Researcher: This site on holo-[acyl-carrier-protein] synthase from an Acholeplasmataceae bacterium is mostly β-strand, with greasy side chains lying among charged groups and backbone edges. How does a helical minibinder cover such a mixed surface?

The target is: MKNIGIDIVKLERFRDFLENKKKCARILSEKEIAVFENISSPTRRLEYLAGRFAAKEAIIKAVSCLGIGFSYADLSILNDEKGAPFLECEKLSDHDIIISISHTGSDAVAVAVLKCKSQVFLVSER

The 72-residue starting binder is: SNFNLEELVKAIRKSKDPAALIRALKKAIRRIRKENEEEDDDEDEEIIAALKAAVKIARRKARRRRGSFAHH

Backbone model:
Amino acid sequence: MKNIGIDIVKLERFRDFLENKKKCARILSEKEIAVFENISSPTRRLEYLAGRFAAKEAIIKAVSCLGIGFSYADLSILNDEKGAPFLECEKLSDHDIIISISHTGSDAVAVAVLKCKSQVFLVSER
Amino acid sequence: SNFNLEELVKAIRKSKDPAALIRALKKAIRRIRKENEEEDDDEDEEIIAALKAAVKIARRKARRRRGSFAHH
Repeated sequence: MKNIGIDIVKLERFRDFLENKKKCARILSEKEIAVFENISSPTRRLEYLAGRFAAKEAIIKAVSCLGIGFSYADLSILNDEKGAPFLECEKLSDHDIIISISHTGSDAVAVAVLKCKSQVFLVSER
Repeated sequence: SNFNLEELVKAIRKSKDPAALIRALKKAIRRIRKENEEEDDDEDEEIIAALKAAVKIARRKARRRRGSFAHH
């Protein structure tokens, strides 16, 4: 079974999070906090928070058919060498999930797609 | 195929920013196509078709919102 999840959030929702580590920790994993702490621009920090929240909501919707429960900390959305986002999540290690994130000046939007893993991947690699 | 088109339509109906949604959907299509250059996967084509349908619906919503805002 395949699912597609979409979520949209206003950036303004997260403005108060910029000064509150406890609120950030409710959304961001430890690995994401490490990245977030190295972002200096308030605008980019706001986009990061909103983008990660939207992406995690989209992922949870996309994988809802699997019946797995998540905290936001279970999900780490990191960037590869080319800057593309990818999911790191032990509970979903047997699944292939595609993520896209975009922003306007006021909103963050994320799309998540749950793909079927091939039988070869399950046997040989993970 | 088992795409959740109802969830796509529901999400699009709730969208207040069709332009950002269209961009995110197109990025998802490009990601899947980049992966397909290495594999021929019919399942990926079904996913792409669903995302393209979502783009079409989102574009209609964008036109209706602009028309409604500009008129009446």

Modeller: All the structures and binding changes here come from computation, not measurement. Initially, the binder's second helix crosses the strands, while its first and third helices meet the target's N-terminal stretch.

Researcher: What about Ser15→Ile? This binder loop serine only grazes target Ile8.

Modeller: It is predicted to be beneficial and becomes the current lead. Isoleucine rests against target Ile8 and Asp107, and binder Asp17 no longer crowds the like-charged Asp107. A nonpolar group probably suits this spot.

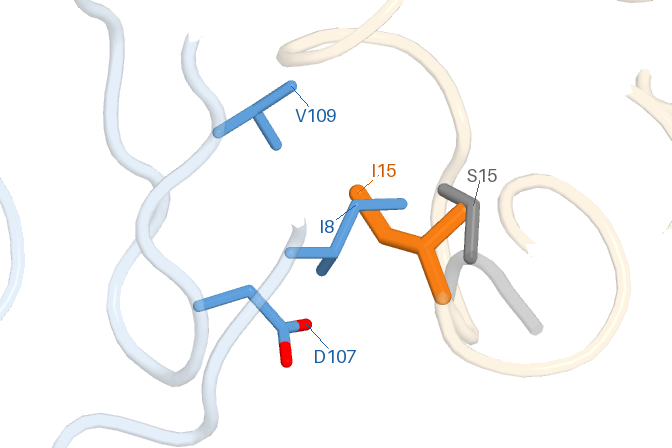
Ser15→Ile near target Ile8, Asp107 and Val109, with the old side chain gray, the new orange and target residues blue. Throughout, dashed lines are the polar contacts of just the one model drawn; the text follows the consensus of the predictions, so the two can differ.

Researcher: And Ile15→Ala, trimming the side chain that meets target Ile8 and Asp107?

Modeller: That is predicted to be neutral, and isoleucine stays. Alanine hardly reaches Ile8, so the earlier gain may owe more to removing serine's hydroxyl than to adding bulk.

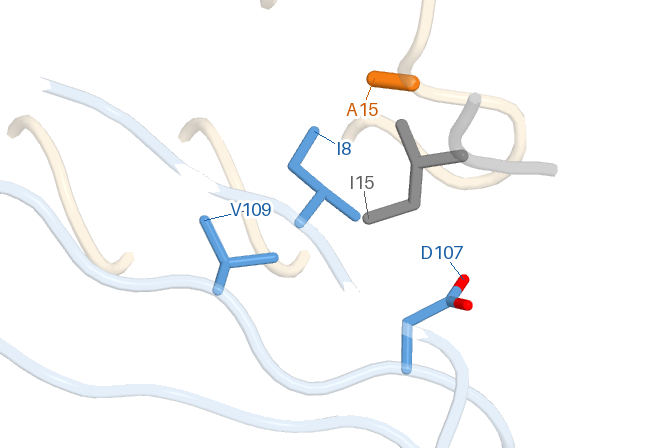
Ile15→Ala near target Ile8, Asp107 and Val109.

Researcher: Take Ala20→Gln/Ala24→Glu/Ile32→Met. Ala20 touches target Val109, Ala24's backbone hydrogen-bonds to target Ser100, and Ile32 meets target Val113.

Modeller: Predicted affinity falls steeply, and no reliable pose emerges. Long polar side chains may not fit where the alanines face the sheet, but no single change can be blamed.

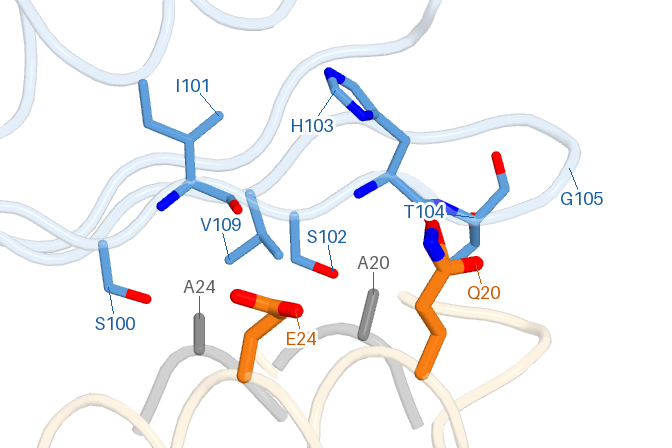
Ala24→Glu and Ala20→Gln by target Ser100 through Gly105 and Val109.

Researcher: What does Ala20→Ile do to the alanine's contact with target Val109?

Modeller: The change is predicted to be harmless, but no better, so alanine stays. Isoleucine keeps Val109 and also reaches target Ser102, His103, Thr104, Asp107 and Ala108. Binder Leu21 loses Val109, perhaps offsetting the added contact.

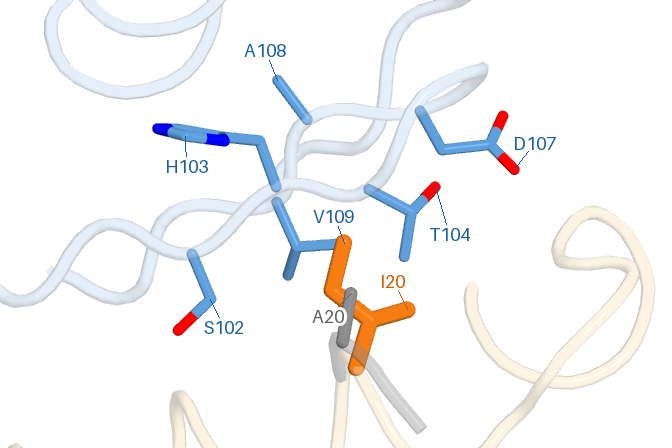
Ala20→Ile among target Ser102, His103, Thr104, Asp107, Ala108 and Val109.

Researcher: Consider Arg31→Tyr/Glu43→Asp/Ser68→Ala. Arg31 hydrogen-bonds to the backbone of target Pro85 and Ile99 and touches Ile98. Glu43 lies against target Lys2, and Ser68 has no lasting contact.

Modeller: This variant is predicted to bind better, and all three changes carry forward. Tyrosine spreads over target Ala84, Pro85, Ile98, Ile99 and Ser100, Asp43 forms a salt bridge with Lys2, and Ala68 stays clear. A ring on that largely nonpolar patch is a plausible explanation, though the charge pair could contribute too.

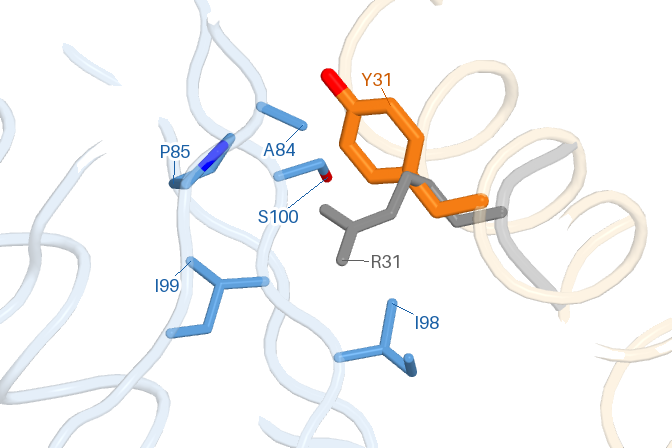
Arg31→Tyr by target Ala84, Pro85, Ile98, Ile99 and Ser100.

Researcher: How about Glu46→Val? This third-helix glutamate leans on target Lys2 and forms a salt bridge with it.

Modeller: It ranks worse than the current lead. Valine makes no persistent contact, so the lost charge pair is the likely cost.

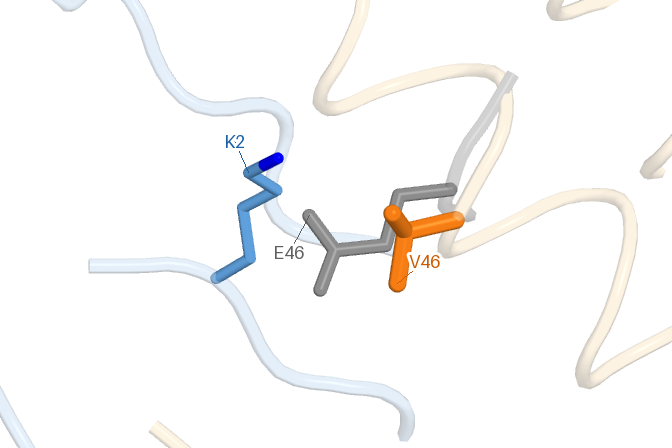
Glu46→Val beside target Lys2.

Researcher: And Asn4→Met/Gly67→Ala? Asn4 brushes target Asn3 and Ile4, while Gly67 is off the interface.

Modeller: Predicted affinity rises, making this the current lead. Methionine settles against Ile4, and Ala67 remains away from the target. The nonpolar contact may help, or alanine may steady the third helix, since it favors helices more than glycine does.

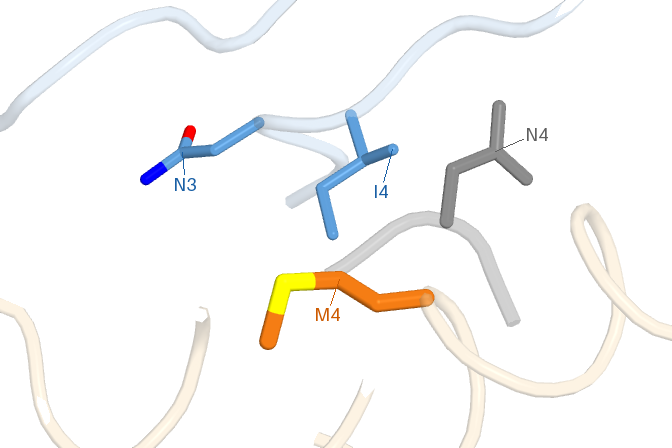
Asn4→Met by target Asn3 and Ile4.

Researcher: What happens with Glu7→Lys? This first-helix glutamate also has a salt bridge to target Lys2.

Modeller: It is predicted to be strongly deleterious, leaving no dependable pose. Reversing the charge probably turns attraction to Lys2 into repulsion.

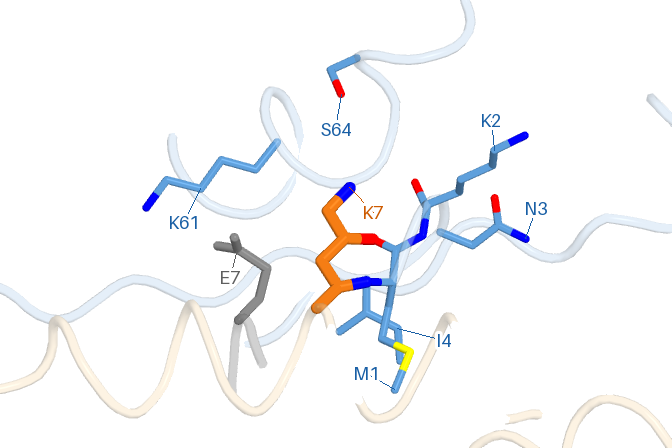
Glu7→Lys near target Met1 through Ile4, Lys61 and Ser64.

Researcher: Then Glu7→Arg/Ile32→Val/Lys34→Ala? Glu7 pairs with target Lys2, Ile32 touches target Ile98 and Val113, and Lys34 sits near the like-charged target Lys82.

Modeller: The variant ranks far worse, and its pose shifts. Arginine hydrogen-bonds to target Ser64, valine keeps only Ile98, and Ala34 is out of contact. Since lysine alone at binder position 7 does similar damage, positive charge there is the main suspect.

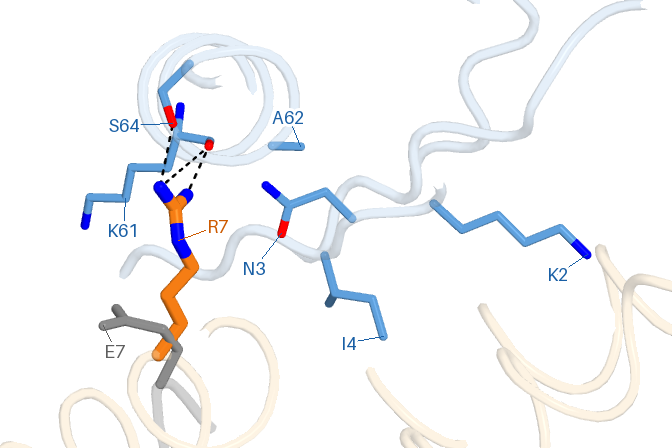
Glu7→Arg near target Lys2, Asn3, Ile4, Lys61, Ala62 and Ser64.

Researcher: What of Ala20→Tyr/Arg23→Asn/Asp43→Ser? In the current lead, Ala20 meets target Ser102, His103 and Val109, Arg23 hydrogen-bonds to the His103 backbone, and Asp43 hydrogen-bonds to target Ser118.

Modeller: It is predicted to bind worse. Tyrosine touches Ser102 and Thr104 but misses Val109, Asn23 bonds to Ser102, and Ser43 just skims target Cys116. The ring may be too large here, although the lost hydrogen bonds could matter as much.

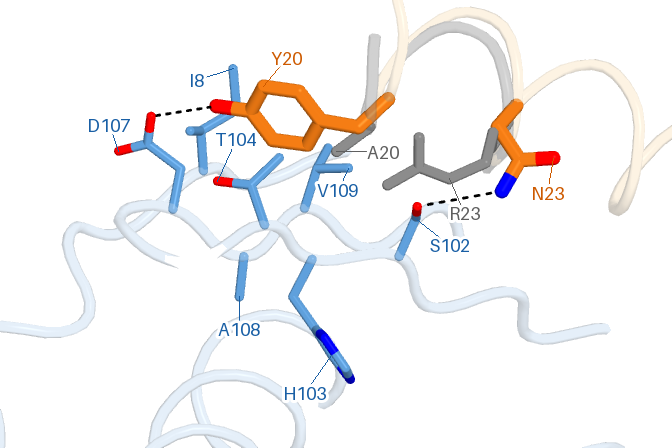
Ala20→Tyr and Arg23→Asn near target Ile8, Ser102 through Thr104, and Asp107 through Val109.

Researcher: And Ala20→Asp alone, where alanine rests on target Ser102, His103 and Val109?

Modeller: Predicted affinity falls sharply, with no trustworthy pose. Because isoleucine is tolerated, size is an unlikely cause. More probably, the carboxylate is shielded from water and repelled by nearby target Asp107.

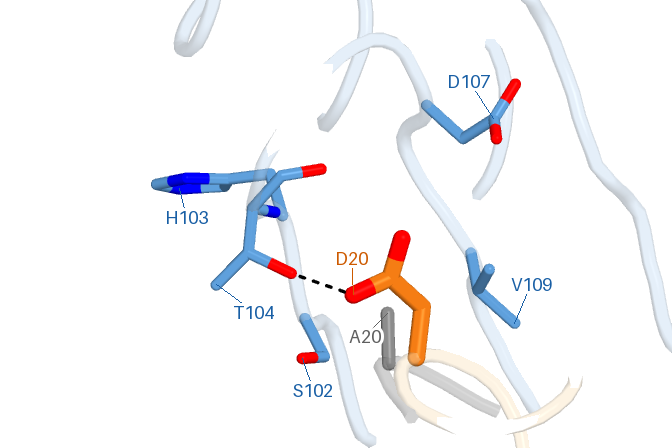
Ala20→Asp near target Ser102, His103, Thr104, Asp107 and Val109.

Researcher: Take Ile15→Arg/Ala28→Val/Tyr31→Phe. Ile15 touches target Ile8, Ala28 faces target Val111, and Tyr31 covers target Ala84 and Ile98 through Ser100.

Modeller: Together they are predicted to be very harmful, and the binder's placement becomes uncertain. Charge beside Ile8, crowding at Val111 and the missing hydroxyl are all possible causes.

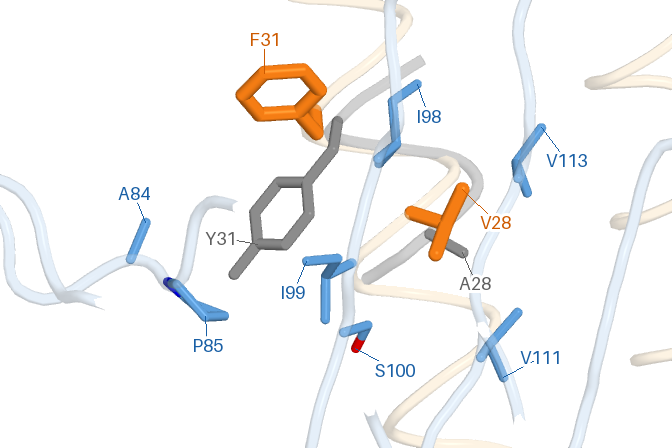
Tyr31→Phe and Ala28→Val near target Ala84, Pro85, Ile98 through Ser100, Val111 and Val113.

Researcher: What about Leu51→Ser? That third-helix leucine lies against target Ile4.

Modeller: It is predicted to bind much worse, and no convincing pose remains. Serine is too small and polar to replace leucine's nonpolar surface, which presumably covers Ile4 and may also support the binder's own fold.

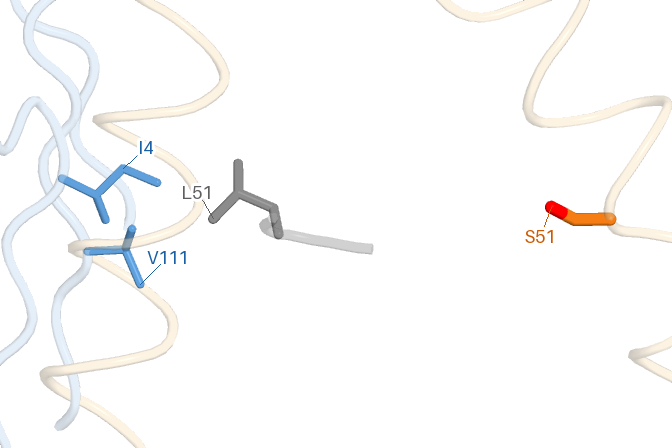
Leu51→Ser near target Ile4 and Val111, with the variant laid onto the earlier design's pose.

Researcher: And Phe3→Ile/Met4→Gln/Ala24→Leu? Phe3 touches target Lys2, Met4 touches target Ile4, and Ala24's backbone bonds to target Ser100.

Modeller: This set ranks far worse. Ile3 scarcely reaches Lys2, while Gln4 keeps Ile4 and bonds to the backbone of target Met1. Leu24 retains the backbone bond and presses against target Ser100 through Ser102 and Val109 through Val111, yet binder Ala20 loses Ser102 and His103. Leucine may wedge the helix away, though its effect isn't isolated.

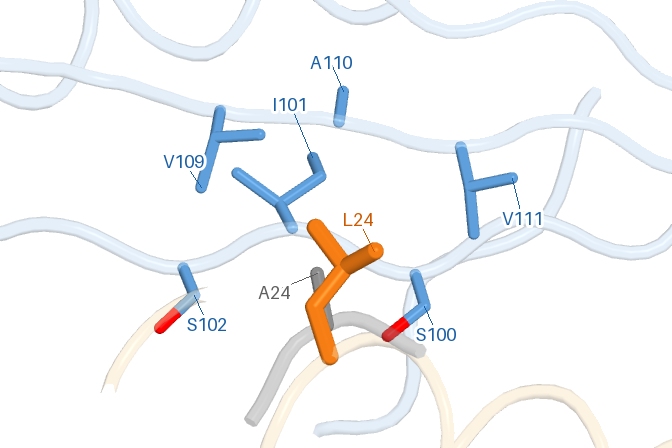
Ala24→Leu among target Ser100 through Ser102 and Val109 through Val111.

Researcher: Consider Leu21→Ala/Arg23→Gln/Ile32→Val. Leu21 meets target Ile6 and Val109, Arg23 bonds to target His103's backbone, and Ile32 meets target Ile98 and Val113.

Modeller: The combination is predicted to be helpful and becomes the current lead. Ala21 keeps only Val109, Gln23 grazes target Ser102, and Val32 keeps both partners. Binder Leu25 regains contact with target Val111. Smaller side chains may let the helix seat more comfortably, but the contacts don't clearly explain the gain.

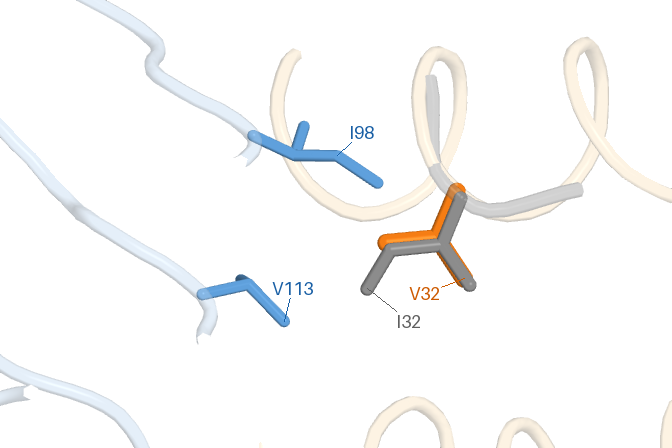
Ile32→Val by target Ile98 and Val113.

Researcher: How does Tyr31→Phe/Asp43→Tyr/Glu46→Lys fare? Tyr31 covers target Ala84 and Ile98 through Ser100, Asp43 now touches target Cys116, and Glu46 pairs with target Lys2.

Modeller: It is predicted to be deleterious. Phenylalanine loses Ala84, and Lys46 has no stable contact. Tyr43 bonds to target Asn3 and the Leu114 backbone and touches Lys115 and Cys116, apparently without compensating. Losing the Lys2 salt bridge fits the result with valine at binder position 46, though the other changes may share the blame.

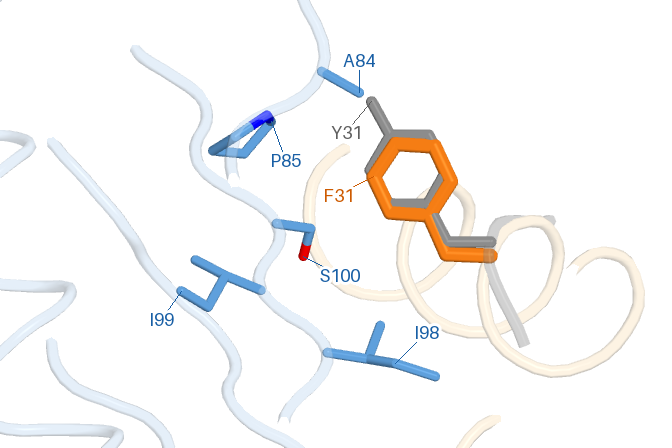
Tyr31→Phe by target Ala84, Pro85, Ile98, Ile99 and Ser100.

Researcher: And Ala19→Glu/Gln23→Arg? Ala19 lightly touches target Thr104, and Gln23 does the same with target Ser102.

Modeller: Predicted affinity falls a long way. Arginine restores the bond to target His103's backbone, and Glu19 makes no lasting contact. Binder Ala21 loses target Val109, and Ala24 loses its backbone bond to Ser102. Earlier leads carry Arg23, so suspicion falls on glutamate, though arginine might also suit the trimmed helix less well.

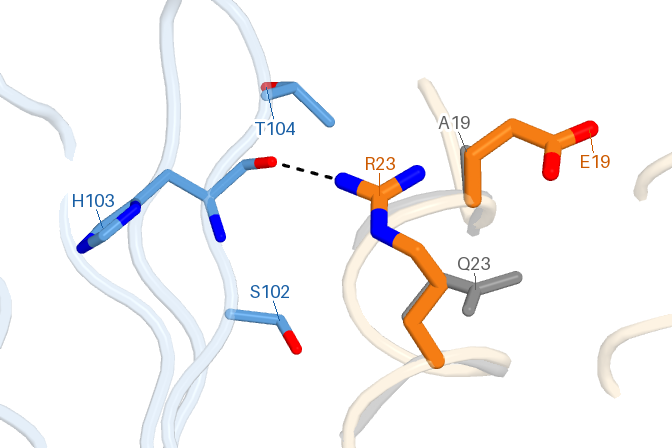
Gln23→Arg and Ala19→Glu near target Ser102, His103 and Thr104.

Researcher: Which design comes out best overall?

Modeller: The one carrying Asn4→Met/Ser15→Ile/Leu21→Ala/Arg23→Gln/Arg31→Tyr/Ile32→Val/Glu43→Asp/Gly67→Ala/Ser68→Ala. It is predicted to bind far better than the starting binder, with a confidently modelled interface.

Its sequence is: SNFMLEELVKAIRKIKDPAAAIQALKKAIRYVRKENEEEDDDDDEEIIAALKAAVKIARRKARRRRAAFAHH

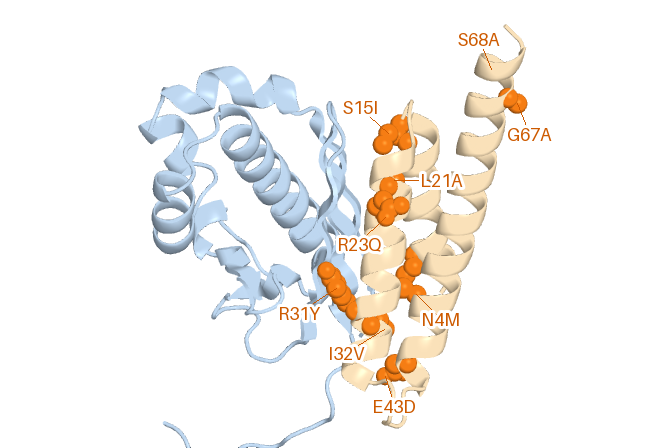
The final complex, with the target pale blue, the binder pale orange and side chains that differ from the start as orange spheres.

Researcher: So what does this target want from a binder?

Modeller: The predictions favor a compact, nonpolar second helix against the sheet. Binder Ala20, Ala21 and Ala24 sit over target Val109, Leu25 and Ala28 over Val111, and Val32 over Ile98 and Val113. Tyr31 lays a ring across target Ala84 and Ile98 through Ser100, while Ala24 and Lys27 supply hydrogen bonds along Ser100 through Ser102.

They also favor nonpolar cover for target Ile4, Ile6 and Ile8, from binder Met4, Leu8, Ala11, Ile15, Ile47 and Leu51. Acids suit the target's lysines, with Glu46 pairing with Lys2 and Asp44 with Lys115. Glu7 is worth keeping too, although its salt bridge doesn't appear in the final model.

The clearest things to avoid are positive charge at binder position 7, aspartate at 20, serine at 51 and loss of the acid at 46. Larger side chains at 24 and 28 and glutamate at 19 are suspect, but appear only alongside other changes. Extra contact alone doesn't guarantee better predicted binding.